# Mutating a minibinder against a Bet v I/major latex protein domain

The target is a Bet v I/Major latex protein domain-containing protein from Magnoliidae.

Target sequence: MVAGEYSRVNFSPLPHNRLWKAFGDSANLIPKLLPELIPSIEVLEGDGGAGTVQKFNLKHGPPLKTHVLVMDHEKHLYKYAIIEGGPIGTLLKSCTFQTTMEASSEGGTKNTLNVEYETLGDNPLTEAELAQVVGGVPGLAQAMEGYLVANPDAYV

Starting minibinder: GELQEIRDELLEIVKESEEAAELLKDEPDEYSPSELRVIMVEEASYVDPNNPRFRRLFIRLMKILAKQ

Folding the sequences together gives this model.
């Protein structure tokens, strides 16, 4: 087992409260934006906050289940584990994603993604394997941002 | 038209990544806006999220979709 981590920062000109609000509705928003990739997201347990279990029904591949560990509306901090599907049981023993959406001093948002994982085997992930593990997050984030820019009255 | 411009510029952005170029191996003359959205979501894995050209293309596409 090898512990690993990945970190990425991106910036948006949008207000952090607006991004957080849209993100908090992502179970409804993502299937609306990307039905060809994620046709539906089912909330199996919980209300969206800590303890929530969600099932992502994927167009291509087995479903993915997540368990929300932290949802802090004051810090705009969201942390979840993949508990089934995706890399779990094939590449990884454990995988957690944490995002924060903080105000930037210039009126936009600083988004910070941190990923922590433990491999199943004794080798670290290759670059390609790591890209597979984290690969959906940037595209989802940019699609949500694009939606908010194109729909100025949404999530205000 | 504008969708073709977006597609052509996407090809320029991703051309130096073998993995990204493979996702565009099928190069039809036309994508629907929804198809191009899916492709851009998948391509984002191979592009710097702070790349301003890629980000502007996403915004342009989402504006086209909002007019439908």
């Amino acid at each position: 087992m090898v512990a690993g981590e990945y970190s990425r920062v991106n910036f948006s000109p949008l207000p952090h409260n607006r991004l957080w609000k849209a993100f908090g509705d992502s179970a409804n928003l993502i299937p609306k934006l990307l039905p060809e990739l994620i046709p539906s997201i089912e909330v199996l347990e919980g209300d969206g906050g800590a303890g929530t279990v969600q099932k992502f029904n994927l167009k291509h591949g087995p479903p993915l289940k997540t368990h929300v560990l932290v949802m802090d509306h004051e810090k705009h901090l969201y942390k979840y584990a993949i508990i089934e599907g995706g890399p779990i049981g094939t590449l990884l023993k454990s995988c957690t994603f944490q995002t924060t959406m903080e105000a930037s001093s210039e009126g936009g948002t600083k988004n910070t993604l941190n990923v922590e994982y433990e491999t199943l085997g004794d080798n670290p992930l290759t670059e390609a394997e790591l890209a597979q593990v984290v690969g959906g997050v940037p595209g989802l984030a940019q699609a949500m941002e694009g939606y908010l820019v194109a729909n100025p009255d949404a999530y205000v | 038209g504008e969708l073709q411009e977006i597609r052509d510029e996407l090809l320029e952005i991703v051309k130096e990544s073998e993995e990204a170029a493979e996702l565009l191996k099928d190069e039809p003359d036309e994508y629907s806006p929804s198809e191009l959205r899916v492709i851009m979501v998948e391509e984002a894995s191979y592009v710097d999220p702070n790349n301003p050209r890629f980000r502007r293309l996403f915004i342009r596409l989402m504006k086209i979709l909002a007019k439908q």

All structures and outcomes below are predictions from a structural model, plausible but not verified by experiment.

## 1. R55→K

The mutation R55→K, in binder helix 4, underperforms the starting design in silico. Arginine here donates a hydrogen bond to the backbone of target F11 and forms a salt bridge with target E145. With lysine, the model finds no reliable binding pose. Lysine keeps the charge but lacks the broad guanidinium group, which probably lets arginine serve both partners at once. The starting design remains the baseline.

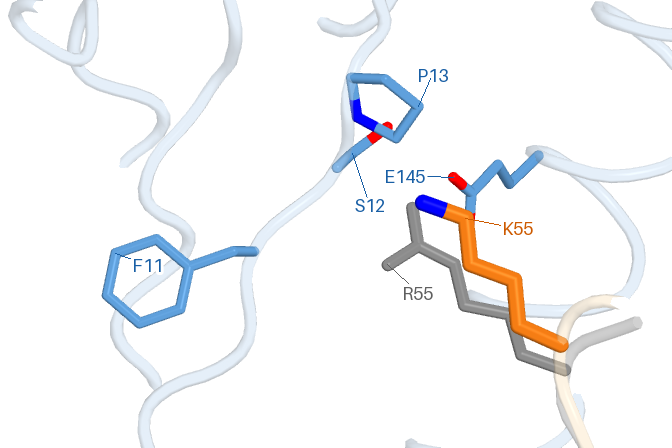
R55→K overlaid on the baseline pose near target F11 and E145, with the old side chain in gray, the new one in orange and target residues in blue. In every panel, a dashed line is a polar contact in that particular model; the text follows the consensus of the predictions, so the two can differ.

## 2. A44→D and S45→Q

Together, A44→D and S45→Q in helix 3 are predicted to be damaging. In the baseline, A44 rests against target P138, while S45 lies on target G135 and hydrogen-bonds to its backbone. The mutant cannot be placed with confidence. Larger, polar side chains may fit poorly this close to the target's main chain, though either mutation could be responsible. Neither is kept.

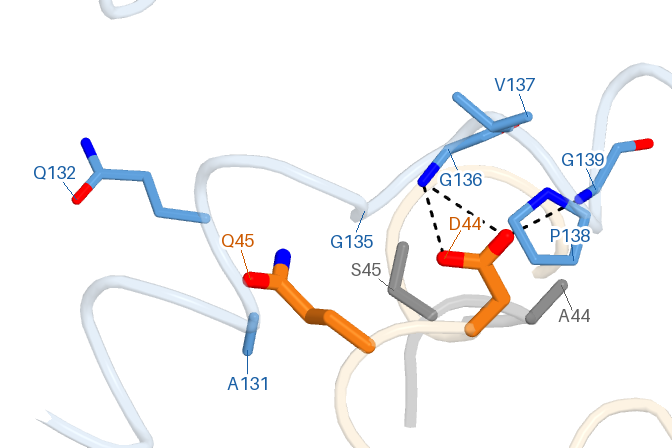
A44→D and S45→Q beside target A131, G135 and P138.

## 3. R37→Y and I59→L

Predicted binding is weaker with R37→Y in helix 3 and I59→L in helix 4. Binder R37 lies along target L33 and L34 and hydrogen-bonds to the L33 backbone, and binder I59 touches target V149. The mutant's pose is uncertain. A rigid ring may not follow the path of the flexible arginine, or leucine's different branching may suit V149 less well. The baseline stands.

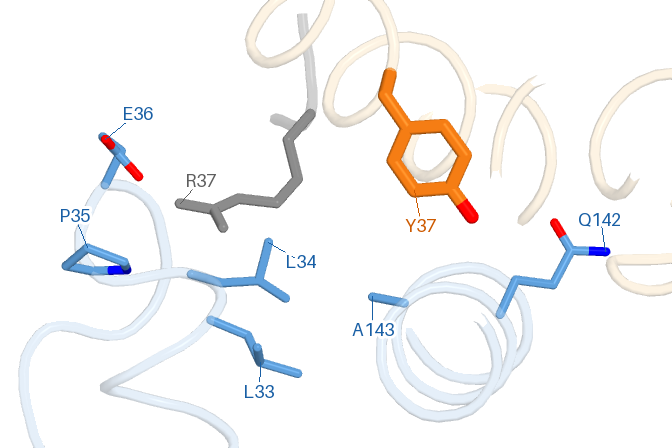
R37→Y superimposed on the baseline pose, near target L33, L34 and E36.

## 4. V38→W and M62→L

The modelled interface deteriorates with V38→W in helix 3 and M62→L in helix 4. Binder V38 sits against the target loop at E36 and L37, and binder M62 covers G146 and Y147 on a target helix. No dependable complex emerges. Tryptophan may be too bulky for the valine's place, but the leucine's share of the loss is unknown. Both mutations are dropped.

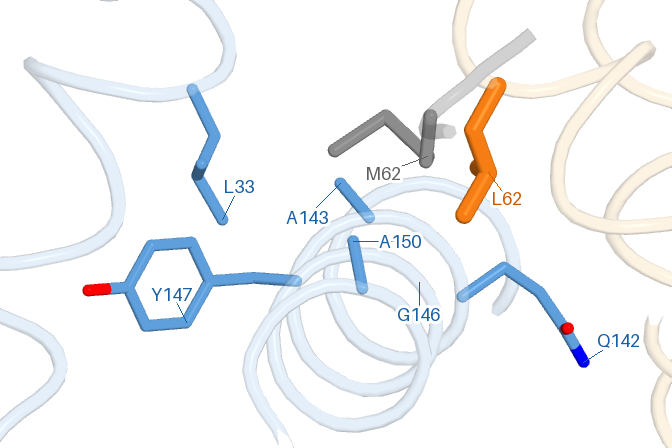
M62→L facing target A143, G146 and Y147.

## 5. K63→V and A66→G

A design with K63→V and A66→G, both in helix 4, underperforms in silico. Binder K63 leans on target A150, whereas A66 only grazes target A150 and N151. The model no longer settles on a pose. Valine and glycine both favor helices less than the residues they replace, so the end of the helix may loosen. The baseline is unchanged.

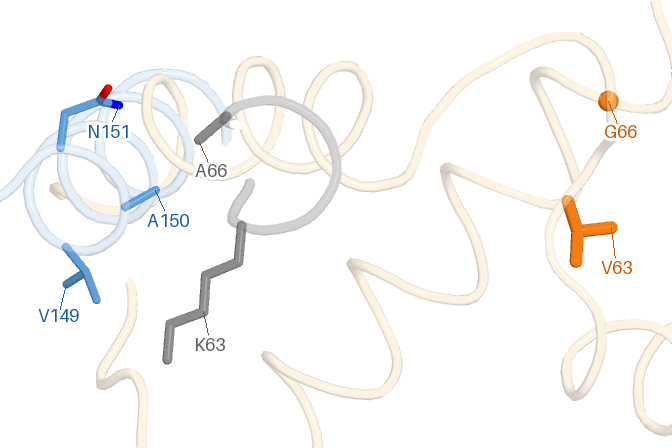
K63→V and A66→G laid onto the baseline pose beside target V149, A150 and N151.

## 6. N50→H

On its own, N50→H is predicted to be damaging. From the loop between binder helices 3 and 4, N50 hydrogen-bonds to the backbone of target V9 and F11 and rests on N10. An asparagine amide offers a donor and an acceptor, well suited to the exposed edge of a strand. Histidine gives no trustworthy pose, perhaps because its ring cannot reproduce that geometry. Asparagine stays.

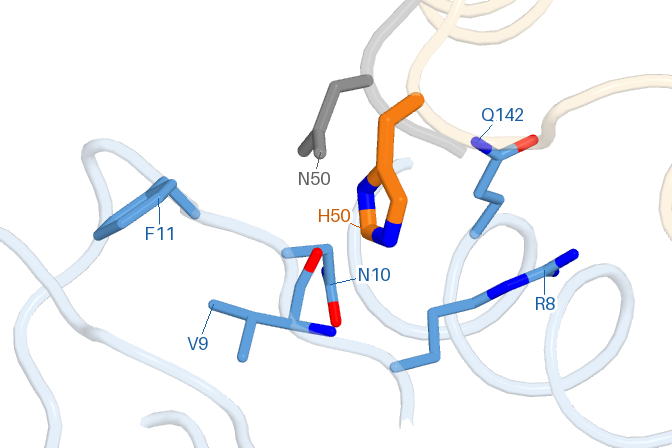
N50→H next to target V9, N10 and F11.

## 7. N50→Q and R55→Y

Combining N50→Q in the loop with R55→Y in helix 4 weakens predicted binding. Both original residues hydrogen-bond to the backbone of target F11, and without them the binder's placement is unresolved. Glutamine holds its amide one carbon farther out, and tyrosine cannot form a salt bridge with target E145. Either could explain the loss, and neither is carried forward.

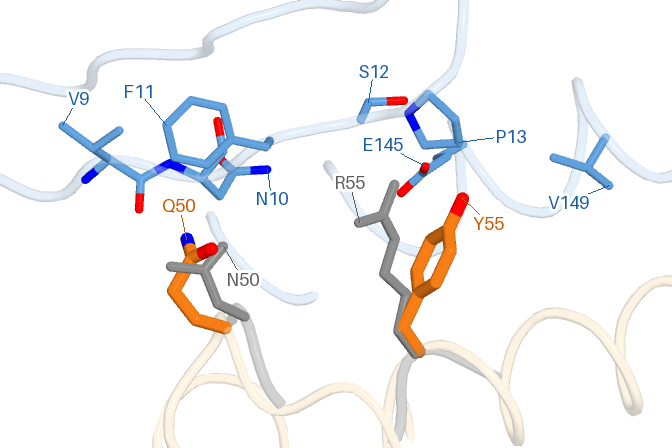
N50→Q and R55→Y overlaid on the baseline pose near target V9, N10, F11 and E145.

## 8. F58→L

The single mutation F58→L in helix 4 underperforms the baseline in silico. The phenylalanine ring lies against Q142 and A143 on a target helix. Leucine is also hydrophobic, yet leaves the pose in doubt. This suggests that the surface needs the size or flat face of the ring, so F58 is retained.

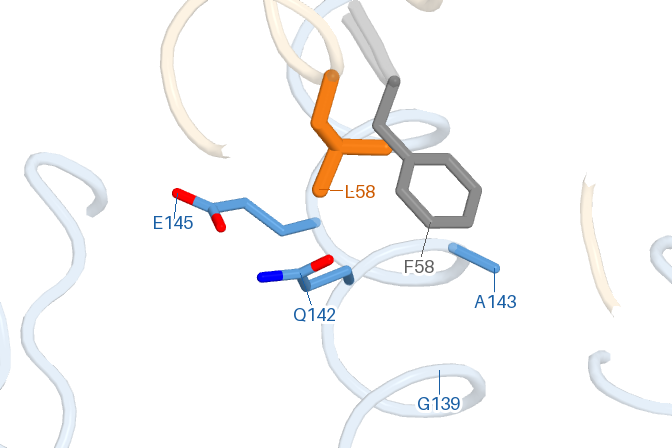
F58→L superimposed on the baseline pose beside target G139, Q142 and A143.

## 9. D48→P and M62→N

The modelled interface improves with D48→P in the loop and M62→N in helix 4. Binder D48 has no persistent target contact, and proline only brushes target R8. N62 keeps the methionine's contact with target G146 but loses Y147, while binder V41 gains a contact with target L140.

These small shifts do not clearly explain the gain. Proline may stiffen the loop that presents N50, but its effect is not isolated. This design becomes the baseline, with both mutations.

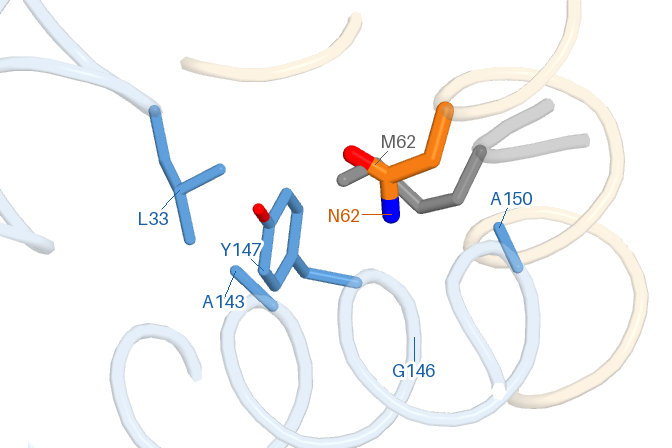
M62→N near target A143, G146 and Y147.

## 10. N50→D and K63→L

Predicted binding weakens when N50→D in the loop is paired with K63→L in helix 4. Like asparagine in this baseline, D50 touches target N10 and hydrogen-bonds to the F11 backbone, and it also packs against F11. L63 keeps the contact with target A150, and binder F58 now reaches target G139.

The contacts therefore give no obvious reason for the decline. One possibility is the cost of partly burying a charged aspartate, which also lacks asparagine's side-chain donor. Neither mutation is adopted.

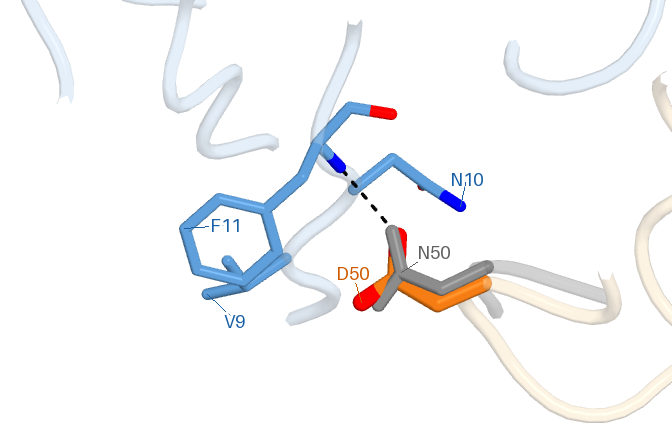
D50, from the N50→D mutation, beside target V9, N10 and F11.

## 11. A44→Y and R55→K

With A44→Y in helix 3 and R55→K in helix 4, the modelled interface deteriorates sharply. In this baseline, the backbone of binder A44 hydrogen-bonds to target R8, and R55 still links target F11 and E145. The mutant has no credible pose. Lysine was already unfavorable alone in design 1, and tyrosine may add crowding where the chains come close. The baseline holds.

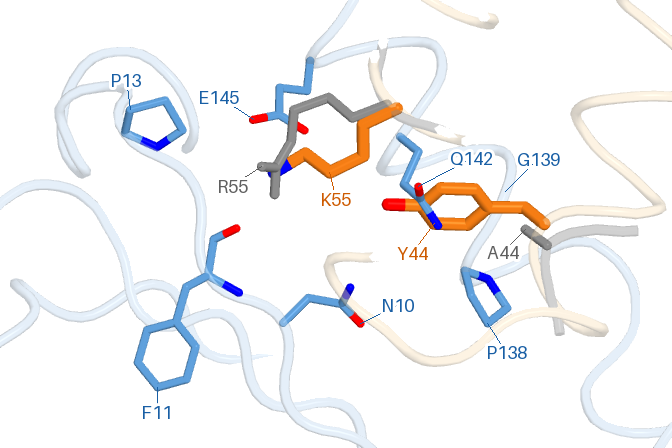
A44→Y and R55→K laid onto the baseline pose near target F11, P138, G139 and E145.

## 12. S34→Q and N62→F

The pair S34→Q in helix 3 and N62→F in helix 4 outperforms the baseline in silico by a wide margin. Binder residue 34 only skims target E36, before and after. F62, however, extends from target G146 onto A143 and Y147. Elsewhere, binder R37 gains a salt bridge with target E36, V41 touches target L37, and R55 packs against target E145.

Glycine and alanine leave a shallow patch on the target helix that a broad ring can cover. F62 is thus the likelier source of the gain, although it is not tested alone. Both mutations enter the baseline.

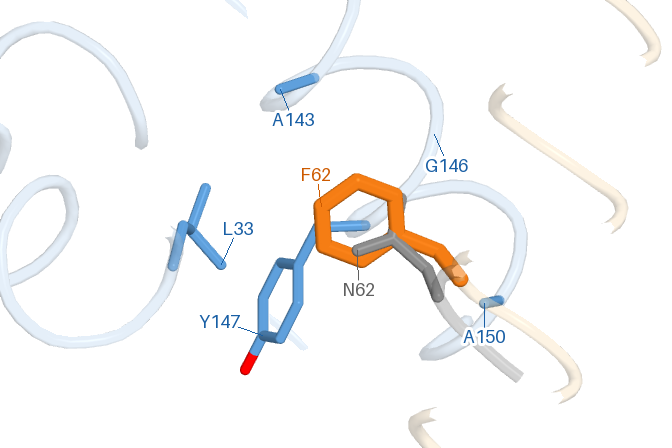
N62→F against target A143, G146 and Y147.

## 13. A44→Y and F58→K

Predicted binding is much weaker with A44→Y in helix 3 and F58→K in helix 4. The baseline's A44 backbone bonds to target R8, and F58 covers target Q142 and A143. The model cannot position the mutant reliably. Lysine replaces a hydrophobic ring with a charged chain, and tyrosine may again be too large at 44. Their effects cannot be separated, and both are discarded.

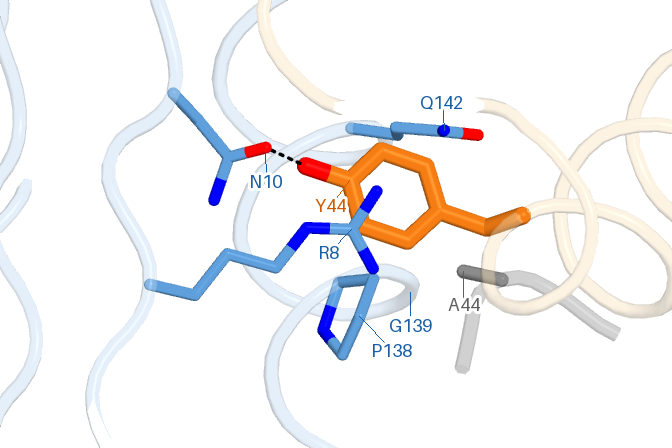
A44→Y near target R8, P138 and G139.

## 14. S45→D and F58→Y

Introducing S45→D in helix 3 and F58→Y in helix 4 is predicted to be highly damaging. Binder S45 now only lightly contacts target R8, A131 and G135, while F58 lies on target Q142 and A143. No well-defined pose remains. Both mutations add polar groups near largely nonpolar surface, where shedding water may go unrewarded. The baseline keeps S45 and F58.

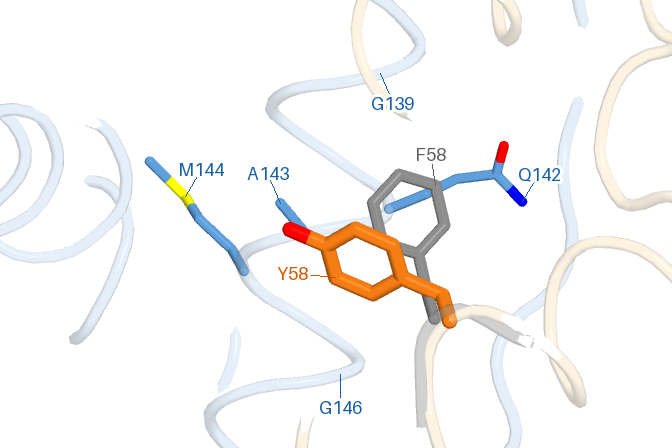
F58→Y overlaid on the baseline pose beside target G139, Q142 and A143.

## 15. Y31→M

Y31→M, in the binder loop before helix 3, is predicted to be advantageous. Neither tyrosine nor methionine makes a lasting contact with the target, so the contacts do not explain the result. An indirect effect on the binder's own conformation is possible. M31 joins the baseline.

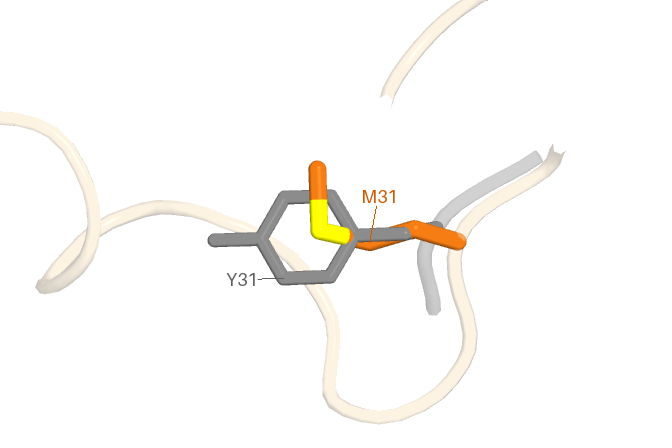
Y31→M, with no target residue close enough to be drawn.

## 16. R37→L and S45→V

The modelled interface improves with R37→L and S45→V, both in helix 3. Binder L37 keeps the contact with target L34 but gives up arginine's hydrogen bond to target L33 and salt bridge with E36. V45 packs against target A131 and V134, where serine made only glancing contacts. Binder V41 also gains target G136 and L140, and F62 reaches target L33.

Compact hydrophobic side chains may let the helix seat more closely, outweighing the lost polar bonds. That would fit the poorer designs carrying Y37, Q45 or D45, though none isolates these positions. Both mutations are kept.

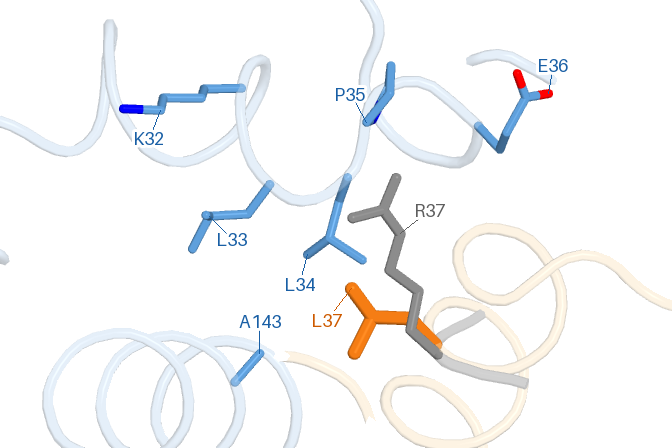
R37→L beside target L33, L34 and E36.

## What the predictions favor for this target

Design 16 is the best overall. It carries Y31→M, S34→Q, R37→L, S45→V, D48→P and M62→F, far outperforms the start in silico, and has a confidently modelled interface.

Final minibinder: GELQEIRDELLEIVKESEEAAELLKDEPDEMSPQELLVIMVEEAVYVPPNNPRFRRLFIRLFKILAKQ

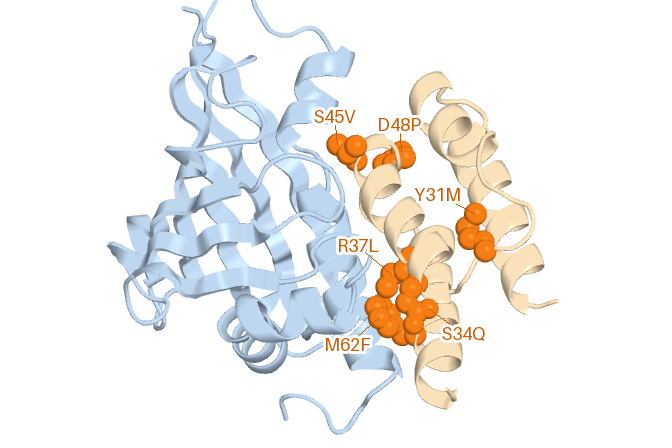
The final complex, with the target in pale blue, the binder in pale orange and side chains that differ from the start as orange spheres.

At the target's strand edge, the predictions favor precise polar groups. Binder N50 bonds to the backbone of target V9 and F11, and binder R55 bridges target F11 and E145. Even lysine at 55 is predicted to be damaging, as is histidine at 50. The backbones of binder A44 and V47 add hydrogen bonds to target R8.

Along the target helix from Q142 to V149, the model favors hydrophobic cover from binder F54, F58, I59 and F62, with phenylalanine preferred over leucine at 58. On binder helix 3, it favors compact aliphatic residues: L37, V38 and V41 against the target's L34 to L37 loop, and V45 against target A131 and V134.

The predictions argue against bulky rings at binder positions 37, 38 and 44, acids at 44, 45 and 50, and polar or charged groups at 58. These warnings come from paired mutations, so they are less certain than the single substitutions at 50, 55 and 58.